An alanine on a target helix, with a glutamate to one side and arginines to the other, lay at the centre of the site. The target was a polyketide cyclase from Alphaproteobacteria, and its partner a 76-residue minibinder. All structures and binding outcomes here were computed, not measured.

Target sequence: MSLLKITGGILAAIISSASAAEAQTTISQEQAAALVKPIYAALTATSSSDMRAFLEKATTEDWQNCATNDSCETRDETIARWSGRITRVPDFTFEIQEVLVSGSKIIVRSQATGTPSDPFMGVATDGRSFHLMTVDIHEVSDGKIIRTYHVEDWSRALRQLKGEM

Starting binder: SEPMTEEEHAEIQRQLMEMAEELFDELKEKEPGESDVDIRAKVYVVVEDVVGEGIAADEDLDPDLLRAKAAQRLGV

Structure prediction before any mutation:
């Protein structure tokens, strides 16, 4: 009688632990695509109010957008930077090429293209376009992006716009 | 020319961020009725332009010179 009661309690606890462990899974490819979609909608939005609405959906209030390992911008600073691009690159496009998942991190490789105003960033562009590969690493917590690291080769883009590539 | 170390590159980025913050403060004083987002957007566009000009010309990115150019364009 006493040993069977103790054994039954241990078996119930083991079964409950296994079920809880199975509920803790990494982000799926479909979940990752859905989580990052609003941040790229913000990136390509045509007004700062739309950018804010999309970023509020995608990111936490204390989101950090990091162009280097050591320097990050706030959500408001990001909106300011992206808003400055709306009129200067009116045909700006951003196309996701690959989405990779590692635990709670999402890596997005993309192509950015645009035909900027002339001149652009000190360069006479003569109607030329840039084509860039980009890489973003998003850190996700509680279904929202808390941090993004990103890299783009703007020196290469400026050479393309100058006609040197 | 000598390759730039990671520490030297990080220092340049920090100096550019500090410059943008200083220009934001100056422009905000001059245009107190504008939102912080709009002031910051003006600063970022101008800083991107002066940095891009230096890169396109294969110039050293001297933070003091870049700040002076940006301040002139912003009217501060």
């Amino acid at each position: 009688m006493s040993l069977l009661k103790i054994t039954g309690g241990i078996l119930a606890a083991i079964i409950s632990s296994a079920s809880a462990a199975e509920a803790q899974t990494t982000i799926s490819q479909e979940q990752a695509a859905a989580l990052v979609k609003p941040i790229y909608a913000a990136l390509t939005a045509t007004s700062s109010s739309d950018m804010r609405a999309f970023l509020e959906k995608a990111t936490t209030e204390d989101w950090q957008n990091c162009a280097t390992n050591d320097s990050c911008e706030t959500r408001d600073e990001t909106i300011a930077r992206w808003s400055g691009r709306i009129t200067r690159v009116p045909d700006f496009t951003f196309e996701i090429q690959e989405v990779l998942v590692s635990g709670s991190k999402i890596i997005v490789r993309s192509q950015a293209t645009g035909t900027p105003s002339d001149p652009f960033m000190g360069v006479a562009t003569d109607g030329r376009s840039f084509h860039l590969m980009t890489v973003d690493i998003h850190e996700v917590s509680d279904g929202k992006i808390i941090r993004t690291y990103h890299v783009e080769d703007w020196s290469r883009a400026l050479r393309q716009l100058k006609g040197e590539m | 020319s000598e390759p730039m170390t990671e520490e030297e590159h990080a220092e340049i980025q920090r100096q550019l961020m500090e410059m943008a913050e200083e220009l934001f403060d100056e422009l905000k004083e001059k245009e107190p009725g504008e939102s912080d987002v709009d002031i910051r957007a003006k600063v970022y566009v101008v800083v991107e332009d002066v940095v891009g000009e230096g890169i396109a010309a294969d110039e050293d990115l001297d933070p003091d010179l870049l700040r002076a150019k940006a301040a002139q364009r912003l009217g501060v």

The binder's second helix formed the starting interface. Its Val37, Arg40, Ala41 and Tyr44 surrounded that alanine, target Ala80. Arg40 and Tyr44 also reached target Glu77, and Tyr44 lay against target Arg81. Further along, binder Val45, Glu48, Asp49 and Glu53 met the target's arginine-bearing stretch and a nearby loop. Each mutant was made from, and compared with, the best design so far, the incumbent.

The first mutant changed binder arginine 40 to asparagine, replacing a side chain that rested on target Glu77 and Ala80. Predicted binding was greatly reduced. No reliable pose emerged; asparagine probably lacked the reach to cover this patch, as well as a charge to complement the glutamate.

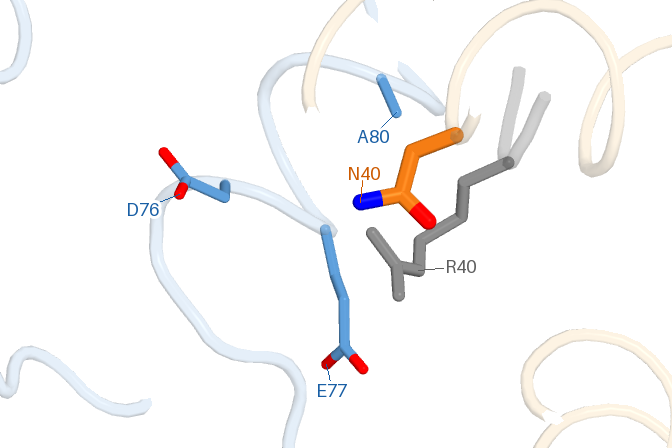
Arginine 40 to asparagine, with the old side chain in gray, the new in orange, and target Asp76, Glu77 and Ala80 in blue. Each close-up shows one of several predicted models, with close polar atoms joined by dashes; some don't hold up in repeat predictions, and the text doesn't count them.

Binder isoleucine 55 to valine shortened a second-helix residue that had no consistent contact with the target. The mutant was inferior by the score. Its placement was uncertain, and the contacts did not explain the loss.

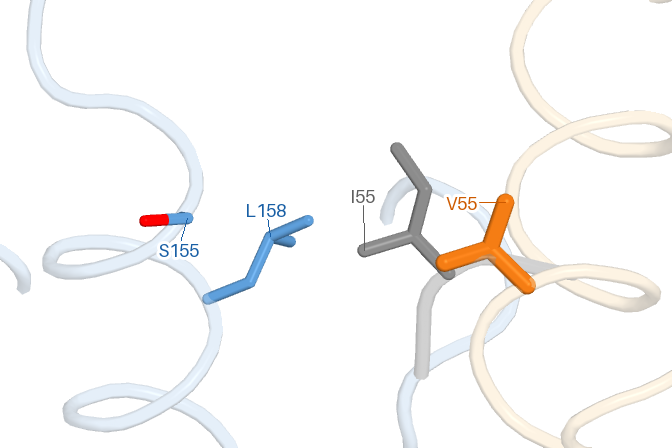
Isoleucine 55 to valine, with target Ser155 and Leu158.

In the binder's first helix, glutamate 21 to aspartate altered another residue without a regular target partner. Predicted binding was improved, and the mutant became the incumbent. Asp21 sat near target Glu77, a pairing of like charges that would ordinarily repel, so the contact offered no clear reason for the gain.

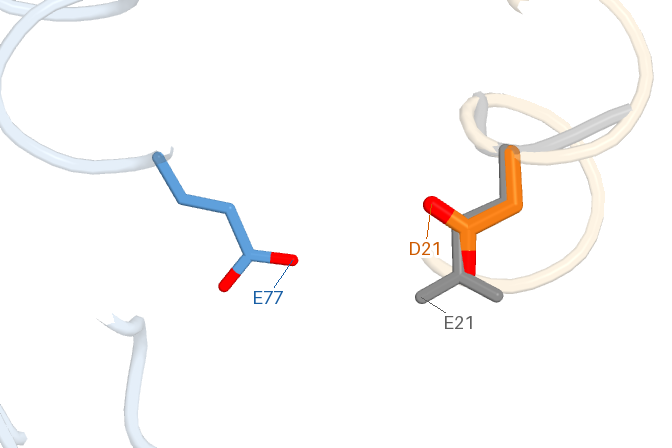
Glutamate 21 to aspartate, with target Glu77 and the old binder laid onto the new pose.

Leucine 61 to valine fell in a binder loop, where the leucine then had no stable hold on the target. Predicted binding was essentially unchanged, and leucine stayed. Valine found no lasting partner either, consistent with the neutral result.

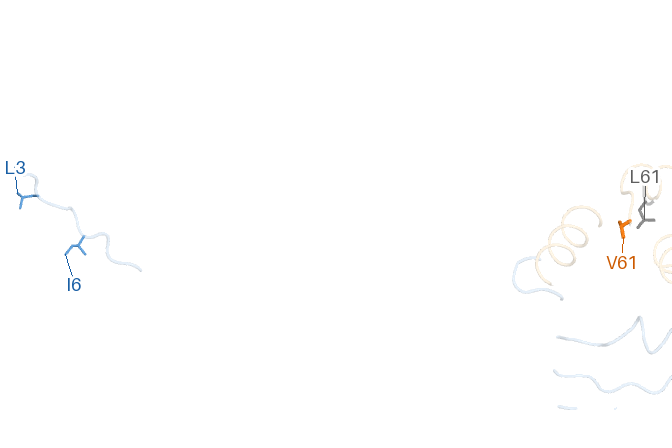
Leucine 61 to valine, with target Leu3 and Ile6.

Binder valine 51 to asparagine changed a second-helix residue that did not consistently touch the target. The predicted effect was strongly negative. The complex could not be modelled with confidence. No lost contact accounted for this, though a polar residue with a low preference for helices may have unsettled the binder's own fold.

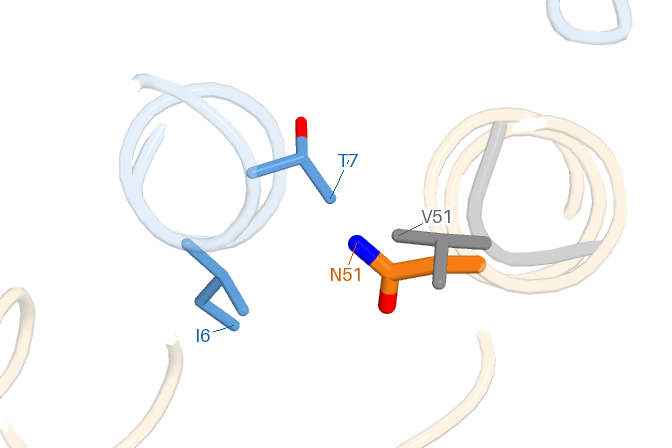
Valine 51 to asparagine, laid onto the earlier design's pose, with target Ile6 and Thr7.

Binder alanine 41 to isoleucine enlarged a side chain that lay against target Ala80. By the score, this mutant was far inferior. It had no dependable pose, plausibly because isoleucine needed more room than the gap between the helices allowed.

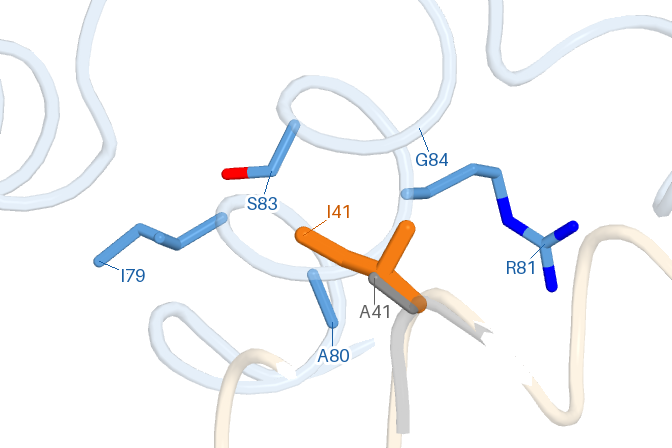
Alanine 41 to isoleucine, laid onto the earlier design's pose, with target Ile79, Ala80, Arg81, Ser83 and Gly84.

Histidine 9 to leucine, in the binder's first helix, replaced a residue with no persistent target contact at that stage. The predicted effect was about neutral, and the change was not kept. Leucine was similarly unengaged, which probably left the interface much as it was.

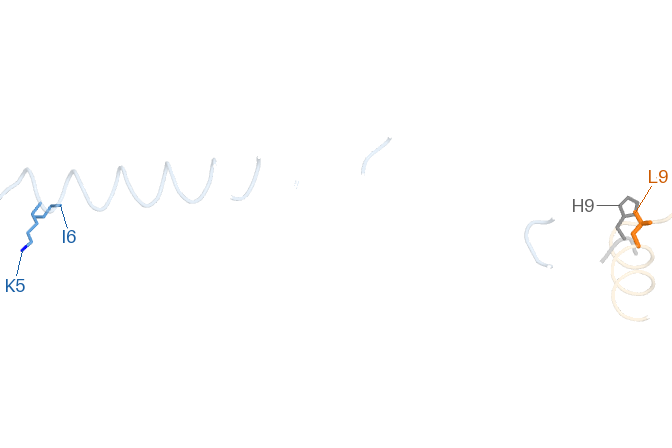
Histidine 9 to leucine, with target Lys5 and Ile6.

Binder alanine 41 to threonine returned to the residue facing target Ala80. The predicted effect was positive, and the change joined Asp21 in the incumbent. Thr41 formed a hydrogen bond to the backbone of target Ala80 and leaned on target Ser83, while binder Val37 lost a contact with target Ser48. Threonine branches like isoleucine but is smaller and carries a hydroxyl, so it likely fitted the gap while adding a polar anchor.

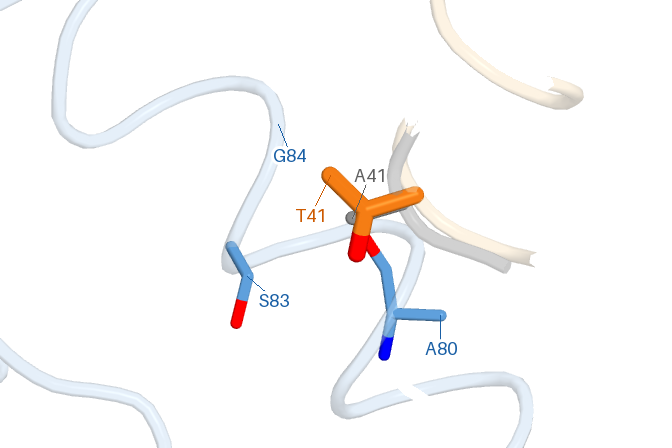
Alanine 41 to threonine, with target Ala80, Ser83 and Gly84.

Next came binder glutamate 48 to methionine; in the incumbent, the glutamate formed salt bridges with target Arg81 and Arg88. Predicted binding was sharply reduced. No trustworthy arrangement was found, and the likely cause was that uncharged methionine could not pair with the arginines.

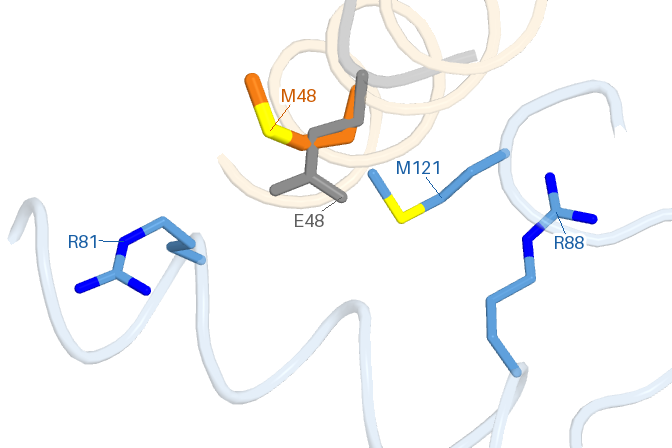
Glutamate 48 to methionine, with target Arg81, Arg88 and Met121.

Binder glutamate 53 to leucine replaced the side chain resting on Gly122 in a target loop. The mutant proved much inferior by the score. Its pose was unresolved. Glycine offers mostly backbone, which may have suited a flexible polar neighbour better than a branched hydrophobic one, but this contact hardly explained so large a loss.

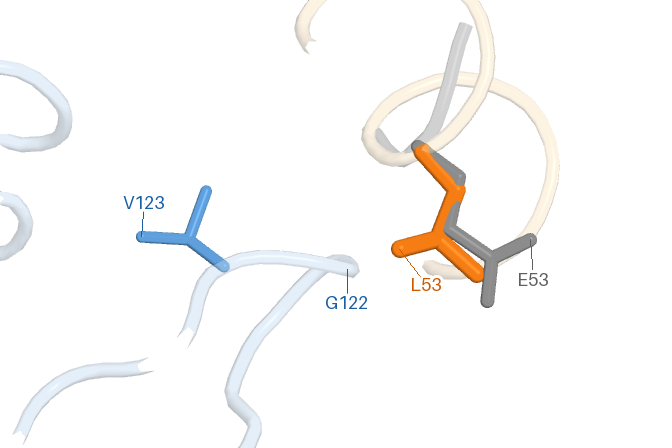
Glutamate 53 to leucine, laid onto the earlier design's pose, with target Gly122 and Val123.

Binder arginine 40 to lysine exchanged one basic residue for another over target Glu77 and Ala80. The predicted effect was large and negative, and the binder could not be placed reliably. Since neither asparagine nor lysine had served, charge alone seemed insufficient; the packing probably depended on arginine's length and broad, flat guanidinium group.

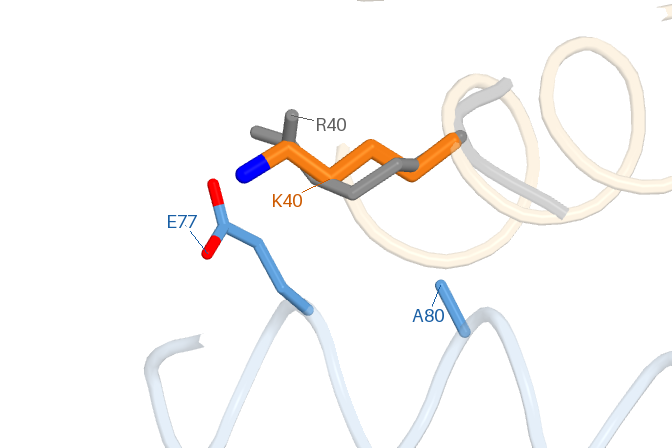
Arginine 40 to lysine, with target Glu77 and Ala80.

In the binder's first helix, methionine 17 to lysine altered a residue that only grazed target Ser71 and Cys72. Superior by the score, this mutant took over as the incumbent, retaining Asp21 and Thr41. Lys17 made a salt bridge with target Glu77, and the binder moved on the target. The new charge pair was the likely benefit, and it may also have eased repulsion between that glutamate and binder Asp21.

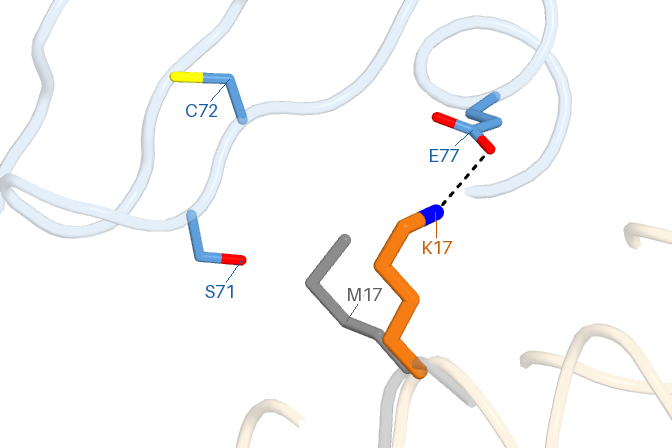
Methionine 17 to lysine, with target Ser71, Cys72 and Glu77.

Methionine 4 to serine changed a binder loop residue that touched target Met1. Predicted binding stayed about the same, and the incumbent stood. Serine kept no regular contact, suggesting that this meeting near the chain ends contributed little.

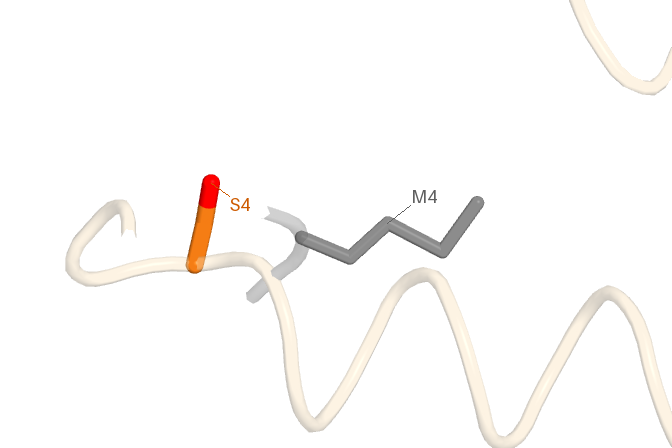
Methionine 4 to serine, with the old binder laid onto the new pose and no target residue near enough to draw.

Binder threonine 41 to methionine replaced the residue that hydrogen-bonded to the backbone of target Ala80 and touched target Ser83. This greatly reduced predicted binding. No credible pose remained. Methionine had no hydroxyl for that bond and, like isoleucine, was probably too large for the space.

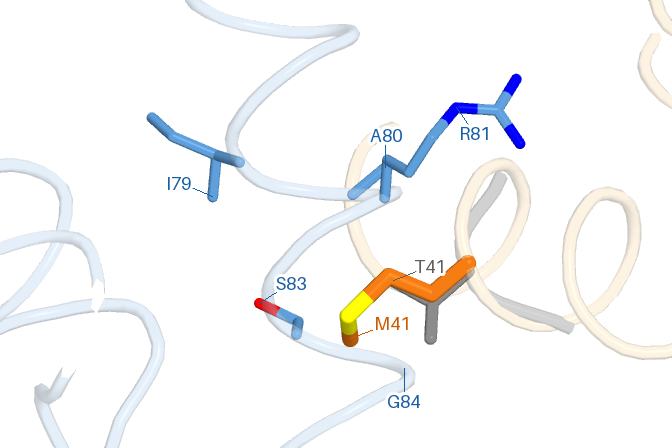
Threonine 41 to methionine, laid onto the earlier design's pose, with target Ile79, Ala80, Arg81, Ser83 and Gly84.

Binder valine 45 to tryptophan put an aromatic side chain where valine had lain against target Arg88. The result was far inferior by the score. Trp45 touched target Thr87 as well as Arg88, but the binder was repositioned, suggesting that making room for the ring disturbed the fit elsewhere.

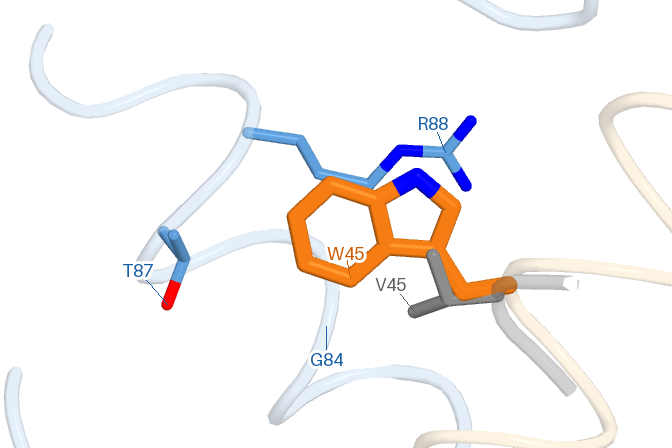
Valine 45 to tryptophan, with target Gly84, Thr87 and Arg88.

The best design overall combined methionine 17 to lysine, glutamate 21 to aspartate and alanine 41 to threonine. Its predicted binding was greatly improved over the start, and its interface was modelled with confidence.

Final binder: SEPMTEEEHAEIQRQLKEMADELFDELKEKEPGESDVDIRTKVYVVVEDVVGEGIAADEDLDPDLLRAKAAQRLGV

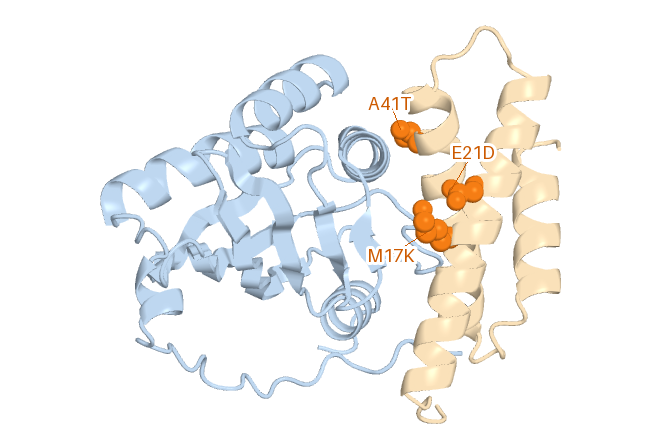
The whole final complex, with the target in pale blue, the binder in pale orange and side chains that differ from the start as orange spheres.

The predictions favored a binder helix laid against the target helix, with charges matched on both sides of target Ala80. Near target Glu77, they preferred lysine at binder position 17 and specifically arginine at 40; aspartate outranked glutamate at 21 for unclear reasons. Facing target Arg81 and Arg88, they favored an acidic residue at binder position 48. Between these patches, binder position 41 called for a small side chain, best of those tried a threonine bonded to the target backbone. Compact valine at 45 and glutamate at 53 were worth keeping. Binder Tyr44 and Asp49, the latter paired with target Arg88 and the backbone of target Met121, also carried the modelled interface but were never varied.

The predictions disfavored bulk at binder positions 41 and 45, hydrophobic replacements at 48 and 53, and the changes tried at binder Val51 and Ile55, even though neither residue steadily touched the target. The changes at binder positions 4, 9 and 61 made little difference.